The target is the small subunit of nitrite reductase (NADH) from Actinomycetes.

Target sequence: MTLLHDICVWTNACAYDHLLPGRGVGVLLDDGSQAALFRLDDGSLYAVGNVDPFSGAAVMSRGIVGDRAGRVTVQSPILKQAFSLEDGSCLDDPAVSVPVYAVRVTADGLVQVGRDFQERIA

Starting binder sequence: MSLIEVLKEAFKEGGGKRDRKTLEKIKQKVTEYLLSNGIDDPEFIEQVFYAVDVVLNGAVNPISDEELIKDLYKVVKFLINRYKQQ

Co-folded model of the target and the binder:
Amino acid sequence: MTLLHDICVWTNACAYDHLLPGRGVGVLLDDGSQAALFRLDDGSLYAVGNVDPFSGAAVMSRGIVGDRAGRVTVQSPILKQAFSLEDGSCLDDPAVSVPVYAVRVTADGLVQVGRDFQERIA
Amino acid sequence: MSLIEVLKEAFKEGGGKRDRKTLEKIKQKVTEYLLSNGIDDPEFIEQVFYAVDVVLNGAVNPISDEELIKDLYKVVKFLINRYKQQ
Repeated sequence: MTLLHDICVWTNACAYDHLLPGRGVGVLLDDGSQAALFRLDDGSLYAVGNVDPFSGAAVMSRGIVGDRAGRVTVQSPILKQAFSLEDGSCLDDPAVSVPVYAVRVTADGLVQVGRDFQERIA
Repeated sequence: MSLIEVLKEAFKEGGGKRDRKTLEKIKQKVTEYLLSNGIDDPEFIEQVFYAVDVVLNGAVNPISDEELIKDLYKVVKFLINRYKQQ
């Protein structure tokens, strides 16, 4: 069991059918941070931070989804650094990562992005 | 004129919308900025054009124009700094 499952803050992103395979959309979360939400060709969903940690610009939703050695990735559109969609690590620089967000689809087909809530409910 | 001021003015002069007209104005003013700062490499200028396009077209709709202009500044500044260090 992880803290993510117990205390995620969920933000409505879009209808699942709105997402195109291989495409990303930006999602503004409740704390002002931005997620980049991706749908892959197999229908699976991933969300990572939208800020490219190299340039500092919120552009990861425009990145190129791919695969490197069996790992699903997104490449930043600026200089093509690749990030794992699973854990957020940069495959080109081990000192760099992006946050990873939870993703779920409601019974009505709405995609939601979840961020960690660090603070316990009193 | 500083880069952030160039971007603010270009965005306003282009009509203040996230569209092709504004994109072209930003490209024009950023080119003038780069030339005035001694950077005339056409491959680099084209790299900057692509990055500006990505930032403008990829912006999350709810973010403010001020936040968008800051993102434009960050990416152009990043590319300039990297170019100078090569």

All structures and binding effects here are computed, and none is measured experimentally.

Q: What happens with arginine in place of Lys8 and proline in place of Val60 in the starting binder? Lys8, in helix 1, has no lasting target contact, while Val60, in a loop, touches target Gly26 and Gln34.

A: Predicted binding is essentially unchanged, so the starting design remains the running best. Proline also reaches target Val27 and Leu28, but packing elsewhere against target Gly56, Ala57 and Val59 loosens, perhaps offsetting the gain.

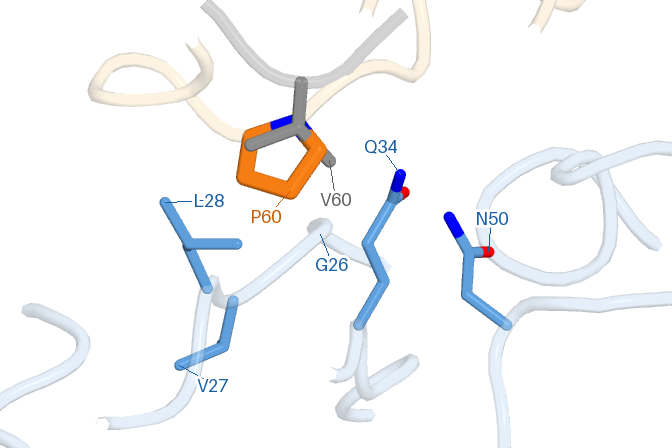
Proline (orange) in place of binder Val60 (gray), with target residues including Gly26, Val27, Leu28 and Gln34 in blue. The close-ups each come from a single predicted structure, whose polar contacts are dashed; the description keeps to bonds found in a majority of the models.

Q: Binder Phe78, in helix 4, rests against target Phe54, Ser55, Ile78 and Leu79. What does tyrosine in its place do?

A: It is predicted to weaken binding. The ring loses contact with target Ile78, and the added hydroxyl may be too bulky or polar for this largely hydrophobic patch.

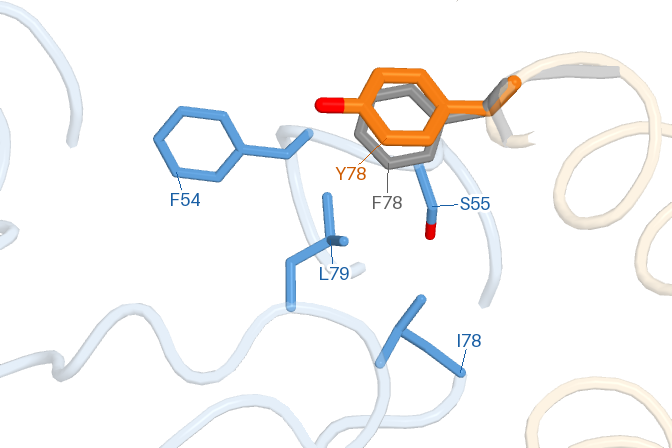
Tyrosine in place of binder Phe78, beside target Phe54, Ser55, Ile78 and Leu79.

Q: What about valine in place of that same Phe78, together with alanine in place of binder Gly58? The glycine, in helix 3, only grazes target Ser61 and Arg62.

A: Predicted binding is improved, and this design becomes the running best. Alanine meets target Val59, valine keeps only target Leu79, and binder Asp71 gains a hydrogen bond to the backbone of target Ala58. Alanine may steady the helix while valine lets it settle differently, but neither substitution can be credited alone.

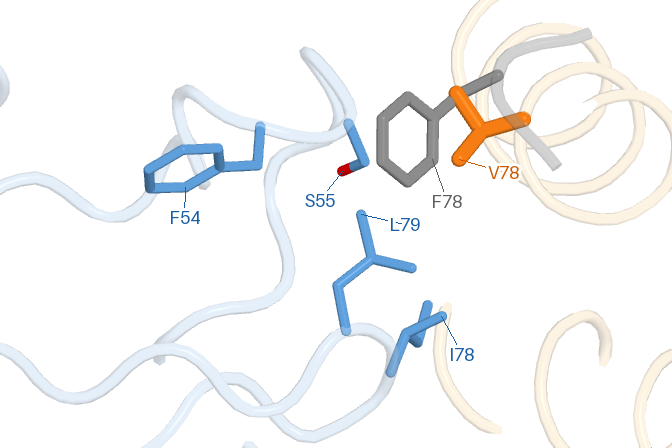
Valine in place of binder Phe78, with target Phe54, Ser55, Ile78 and Leu79.

Q: Besides making that hydrogen bond, binder Asp71 in helix 4 touches target Ala57. How does serine in its place fare?

A: The calculation strongly disfavors it. Serine keeps both interactions, although binder Lys74 loses its hydrogen bond to the backbone of target Gly56. Aspartate's negative charge or longer reach may therefore matter beyond its own hydrogen bond.

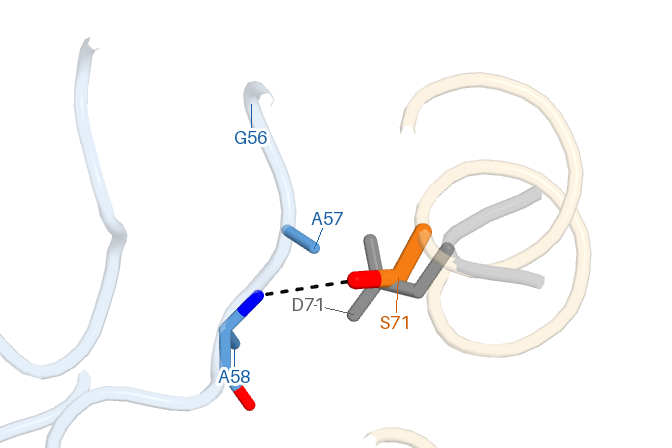
Serine in place of binder Asp71, near target Gly56, Ala57 and Ala58.

Q: What follows from alanine in place of both Lys74 and Val75 in binder helix 4? The lysine touches target Gly56 and bonds to its backbone, and the valine touches target Ile78.

A: Predicted binding is about the same, and the running best stands. Binder Ala74 lies against target Gly56 and Ala57, while Ala75 makes only faint contact. Neither original side chain seems essential, so the lost lysine bond probably does not explain the serine result.

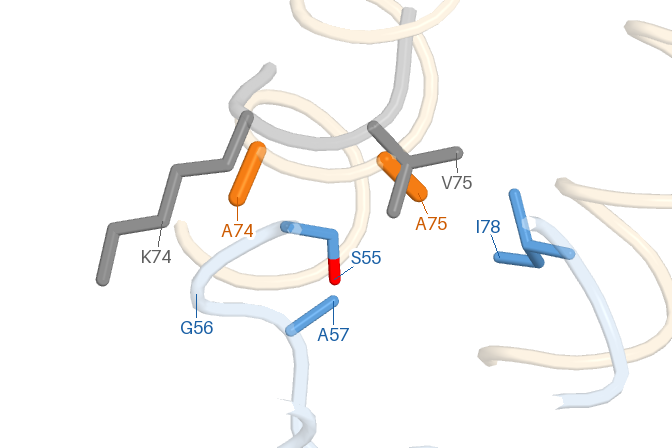
Alanine in place of binder Lys74 and Val75, with target Gly56, Ala57 and Ile78.

Q: Suppose the binder has glycine in place of Ala58 and asparagine in place of Asp71. The alanine touches target Val59, and the aspartate engages target Ala57 and Ala58. What results?

A: Predicted binding is greatly reduced. Glycine gives up the Val59 contact, and asparagine stays against Ala57 but lacks both the charge and the backbone hydrogen bond. Either substitution could contribute.

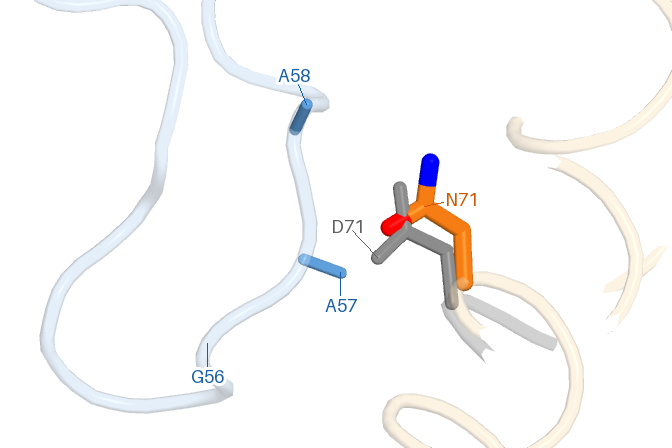
Asparagine in place of binder Asp71, beside target Gly56, Ala57 and Ala58.

Q: How about methionine in place of binder Ile63 and tyrosine in place of Lys74? Ile63, in the loop, just brushes target Gln34, while Lys74 bonds to target Gly56.

A: The calculation shows little difference, and neither is kept. Methionine remains peripheral, and tyrosine lies against target Gly56 and Ala57 without the hydrogen bond. Position 74 again appears tolerant.

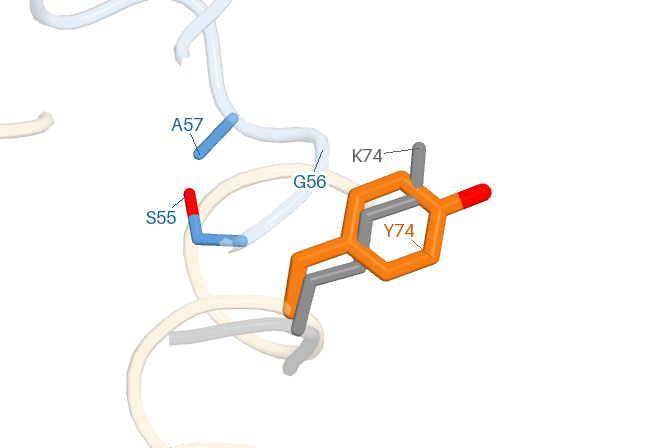
Tyrosine in place of binder Lys74, near target Ser55, Gly56 and Ala57.

Q: What does lysine in place of binder Asp71 do, where aspartate touches target Ala57 and bonds to the backbone of target Ala58?

A: It is predicted to weaken binding sharply. No reliable bound arrangement emerges, so new contacts cannot be read. The cost of reversing the charge is consistent with a preference for a carboxylate here.

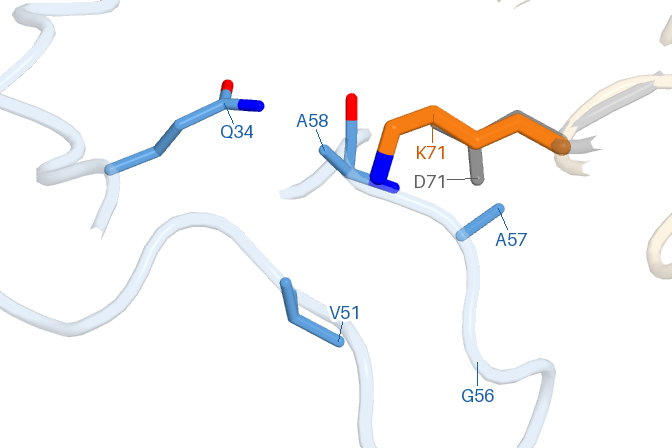
Lysine in place of binder Asp71, overlaid on the earlier design's pose, with target Gln34, Gly56, Ala57 and Ala58.

Q: And arginine in place of binder Ile63, with asparagine in place of Asp71? The isoleucine skims target Gln34, and the aspartate meets target Ala57 and Ala58.

A: This design is heavily disfavored by the calculation. Arginine only grazes target Leu28, Gly32 and Gln34, and asparagine again misses the backbone bond. Losing aspartate is the likelier cause, given the other designs at position 71, though arginine may add to it.

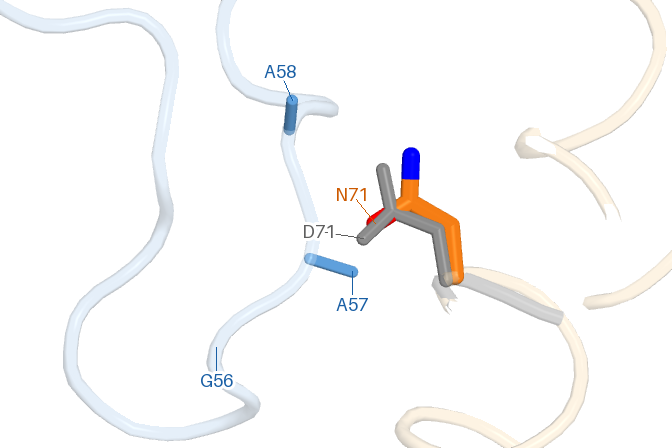
Asparagine in place of binder Asp71, with target Gly56, Ala57 and Ala58.

Q: Binder Val78 leans on target Leu79. What comes of serine in its place?

A: Predicted binding is reduced. Serine touches target Ser55 instead of Leu79, suggesting that a small polar group sacrifices useful hydrophobic contact.

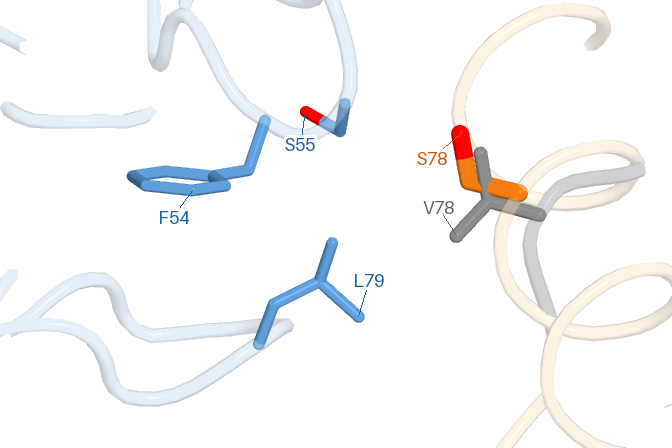
Serine in place of binder Val78, beside target Phe54, Ser55 and Leu79.

Q: What if the binder has glutamine in place of Ala51 and arginine in place of Pro62? Ala51, in helix 3, touches target Ile78, and Pro62, in the loop, touches target Leu28.

A: The pair is predicted to weaken binding. Glutamine keeps the Ile78 contact and bonds to the backbone of target Pro77, but arginine scarcely reaches Leu28, and binder Val54 loses target Val59 and Ile78. The new bond apparently does not repay the lost nonpolar packing.

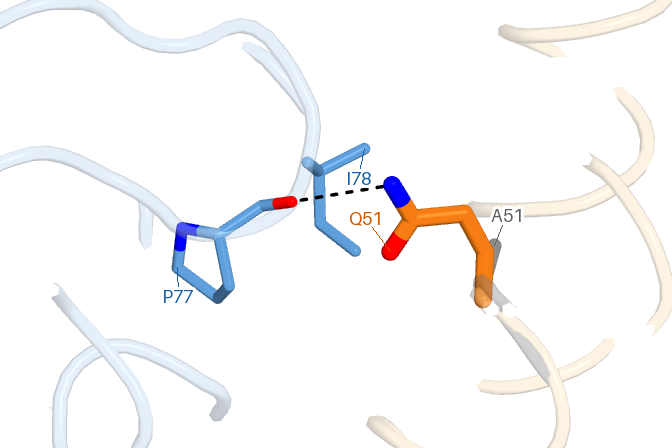
Glutamine in place of binder Ala51, near target Pro77 and Ile78.

Q: How does the binder fare with threonine in place of Ile63 and tryptophan in place of Val78? The isoleucine lightly touches target Gln34, and the valine sits against target Leu79.

A: Predicted binding is much reduced. Threonine forms a hydrogen bond to Gln34 and tryptophan keeps Leu79, but binder Arg82 loses its own contact with that leucine. The large ring may crowd the site, though its effect is not separated from threonine's.

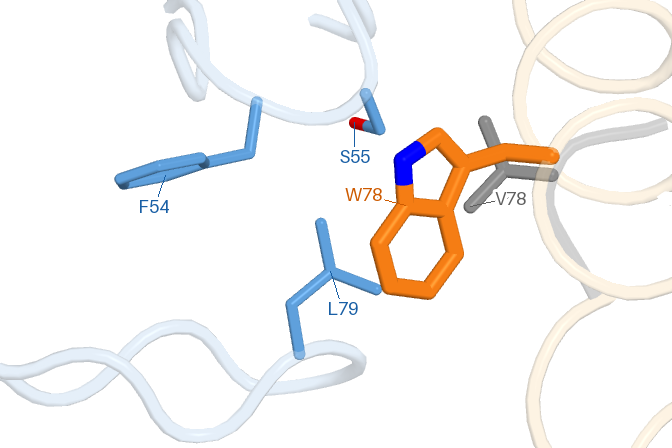
Tryptophan in place of binder Val78, with target Phe54, Ser55 and Leu79.

Q: In binder helix 3, Val55 grazes target Val59 and Ile78, while Ala58 rests on that Val59. What happens with alanine in place of Val55 and valine in place of Ala58?

A: The calculation strongly disfavors the combination. Binder Val58 keeps target Val59 and gains a backbone hydrogen bond to target Ser61, but binder Asp71 loses its hydrogen bond and Pro62 leaves target Leu28. A branched side chain at 58 may shift the binder, although both substitutions could play a part.

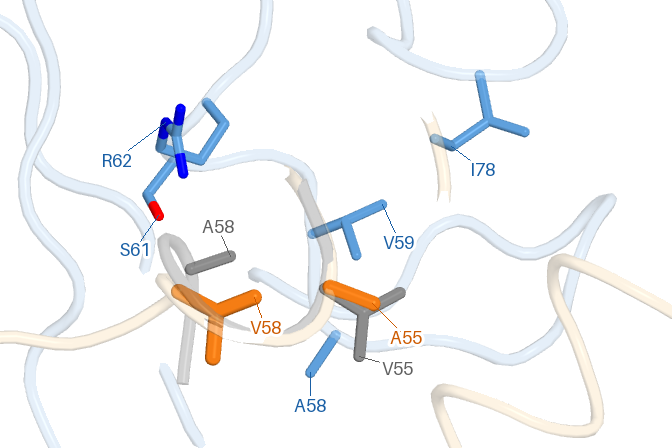
Valine in place of binder Ala58 and alanine in place of Val55, near target Val59, Ser61, Arg62 and Ile78.

Q: What about glycine in place of binder Ala58 and leucine in place of Asn61? The alanine contacts target Val59, and the asparagine, in the loop, has no consistent target partner.

A: Predicted binding is reduced. Leucine finds target Gly26, Val27 and Gln34, but binder Val60 loses Gly26 and glycine loses Val59. The new packing may partly just displace a neighbor's, without making up for alanine's methyl group.

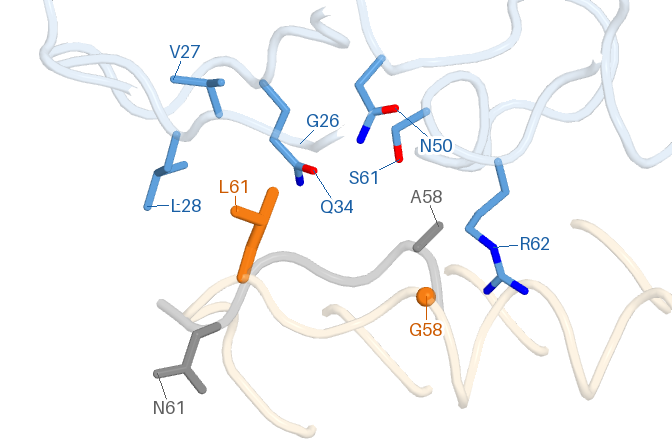
Leucine in place of binder Asn61 and glycine in place of Ala58, with target Gly26, Val27, Gln34 and Arg62.

Q: Binder Ile63 makes only glancing contact with target Gln34. What does alanine in its place do?

A: It is predicted to weaken binding. Alanine has no lasting contact with the target. So small a loss hardly explains the result, and isoleucine may instead help shape the loop.

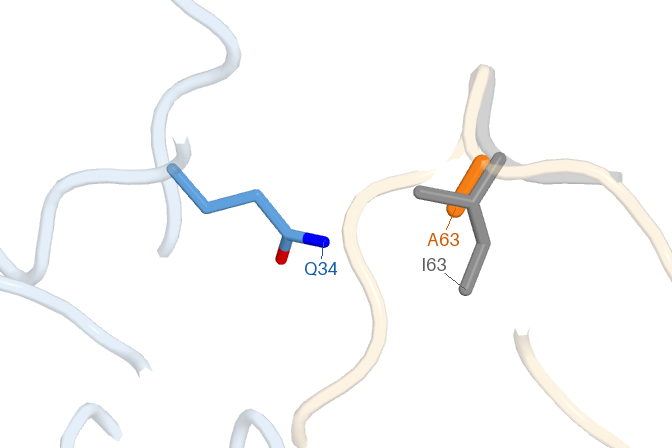
Alanine in place of binder Ile63, with target Gln34.

Q: In the running best, binder Val60 touches target Gly26. How does proline in place of Val60 fare on its own?

A: It is predicted to strengthen binding, and this design becomes the running best. Proline spans target Gly26, Val27, Leu28 and Gln34, and the backbone of binder Ala58 gains hydrogen bonds to target Asn50 and Ser61, although binder Ala51 and Pro62 lose some packing. The rigid ring probably holds the loop against these strands. Its earlier neutral result came with Arg8, Gly58 and Phe78 in the binder, so the benefit seems to depend on context.

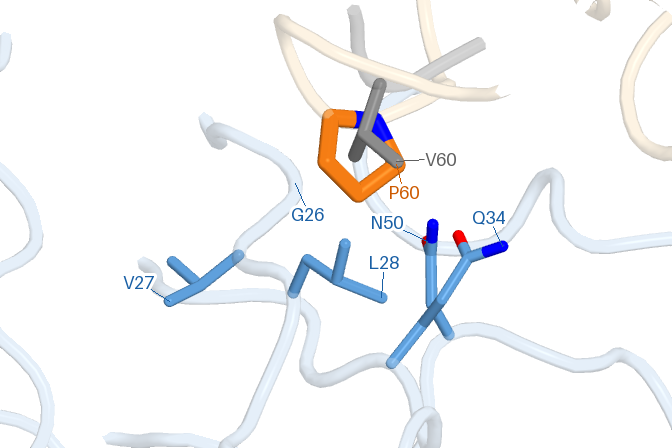
Proline in place of binder Val60, beside target Gly26, Val27, Leu28, Gln34 and Asn50.

Q: What follows from phenylalanine in place of binder Ala51 and tyrosine in place of Val78? The alanine now only skims target Ile78, and the valine touches target Ser55 and Leu79.

A: The design is disfavored by the calculation. Phenylalanine meets target Pro77 and Ile78, and tyrosine adds Ile78 too. However, binder Val54 loses that isoleucine, Asp71 loses target Ala57, and Lys74 loses its hydrogen bond. The rings may be displacing neighbors that fit better.

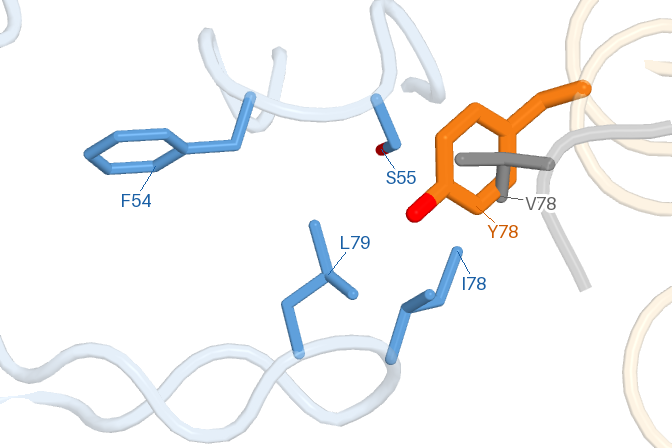
Tyrosine in place of binder Val78, near target Phe54, Ser55, Ile78 and Leu79.

Q: Binder Ala58 nestles against target Val59 and Arg62, with backbone bonds to target Asn50 and Ser61, while binder Pro62 brushes target Leu28. What about glutamine in place of Ala58 and asparagine in place of Pro62?

A: Predicted binding is greatly reduced, and the binder cannot be placed with confidence. Glutamine may be too large for the site, or losing proline may loosen the loop, but there are no dependable contacts to decide between these explanations.

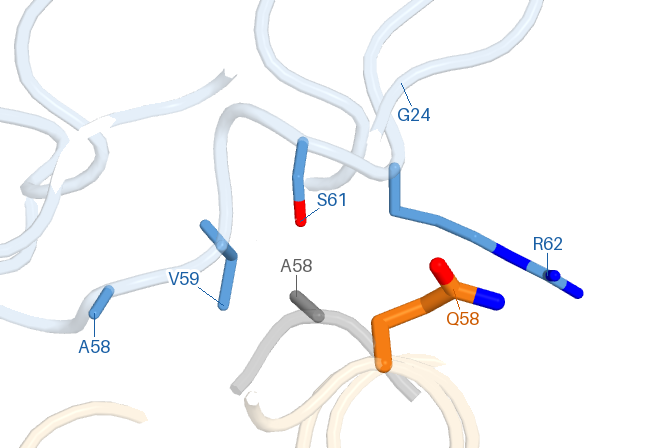
Glutamine in place of binder Ala58, with target Val59, Ser61 and Arg62.

Q: Binder Ile63 now lies against target Leu28. What does leucine in its place do?

A: The substitution is predicted to weaken binding. Leucine only grazes target Leu28 and Gln34. Since the two side chains are the same size, isoleucine's branching near the backbone probably suits this loop better.

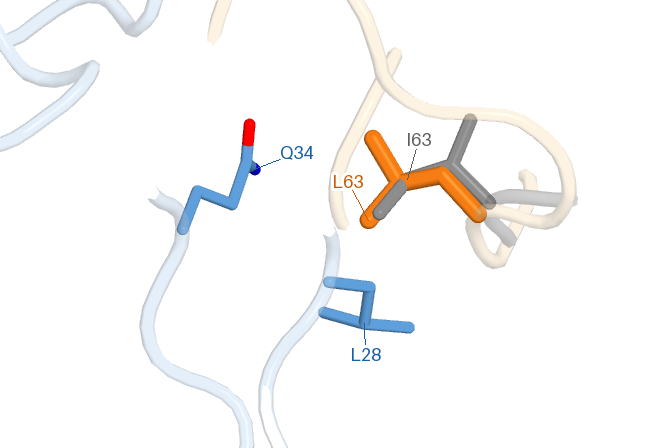
Leucine in place of binder Ile63, beside target Leu28 and Gln34.

The best design overall carries alanine in place of Gly58, proline in place of Val60 and valine in place of Phe78. Its predicted binding is greatly improved over the start, and its interface is modelled with confidence.

Final binder sequence: MSLIEVLKEAFKEGGGKRDRKTLEKIKQKVTEYLLSNGIDDPEFIEQVFYAVDVVLNAAPNPISDEELIKDLYKVVKVLINRYKQQ

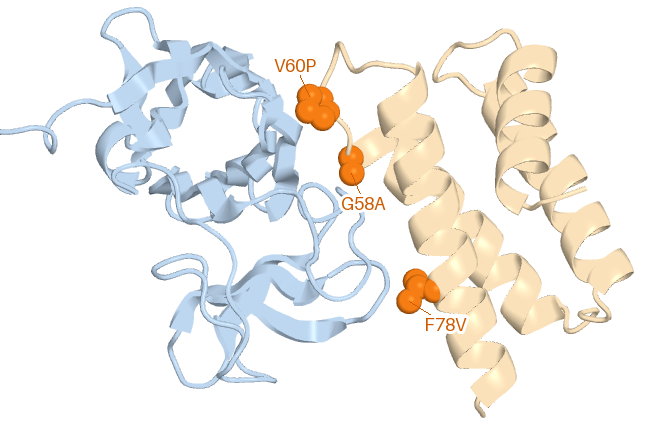
The whole final complex, with the target pale blue, the binder pale orange and the side chains that differ from the start as orange spheres.

For this target, the predictions favor compact nonpolar side chains together with a well-placed aspartate. Binder Asp71, against target Ala57 and Ala58, is the clearest preference, since every design replacing it is strongly disfavored. In the binder's loop, they favor proline at 60 across the target's strands and isoleucine at 63 beside target Leu28. They also favor alanine at 58 against target Val59 and Arg62, though that position only ever changes alongside another, and valine at 78 against target Ser55 and Leu79.

Binder Tyr50, Val54 and Leu79 cover target Ile78, while binder Asn57 and Arg82 meet target Arg62 and Leu79 respectively, but none of these binder positions is varied. Positions 74 and 75 appear more forgiving. The predictions argue against removing or reversing the charge at 71, and against serine or tyrosine at 78. On the evidence of paired substitutions, they also discourage tryptophan at 78, added bulk at 51 or 58, and replacing Pro62.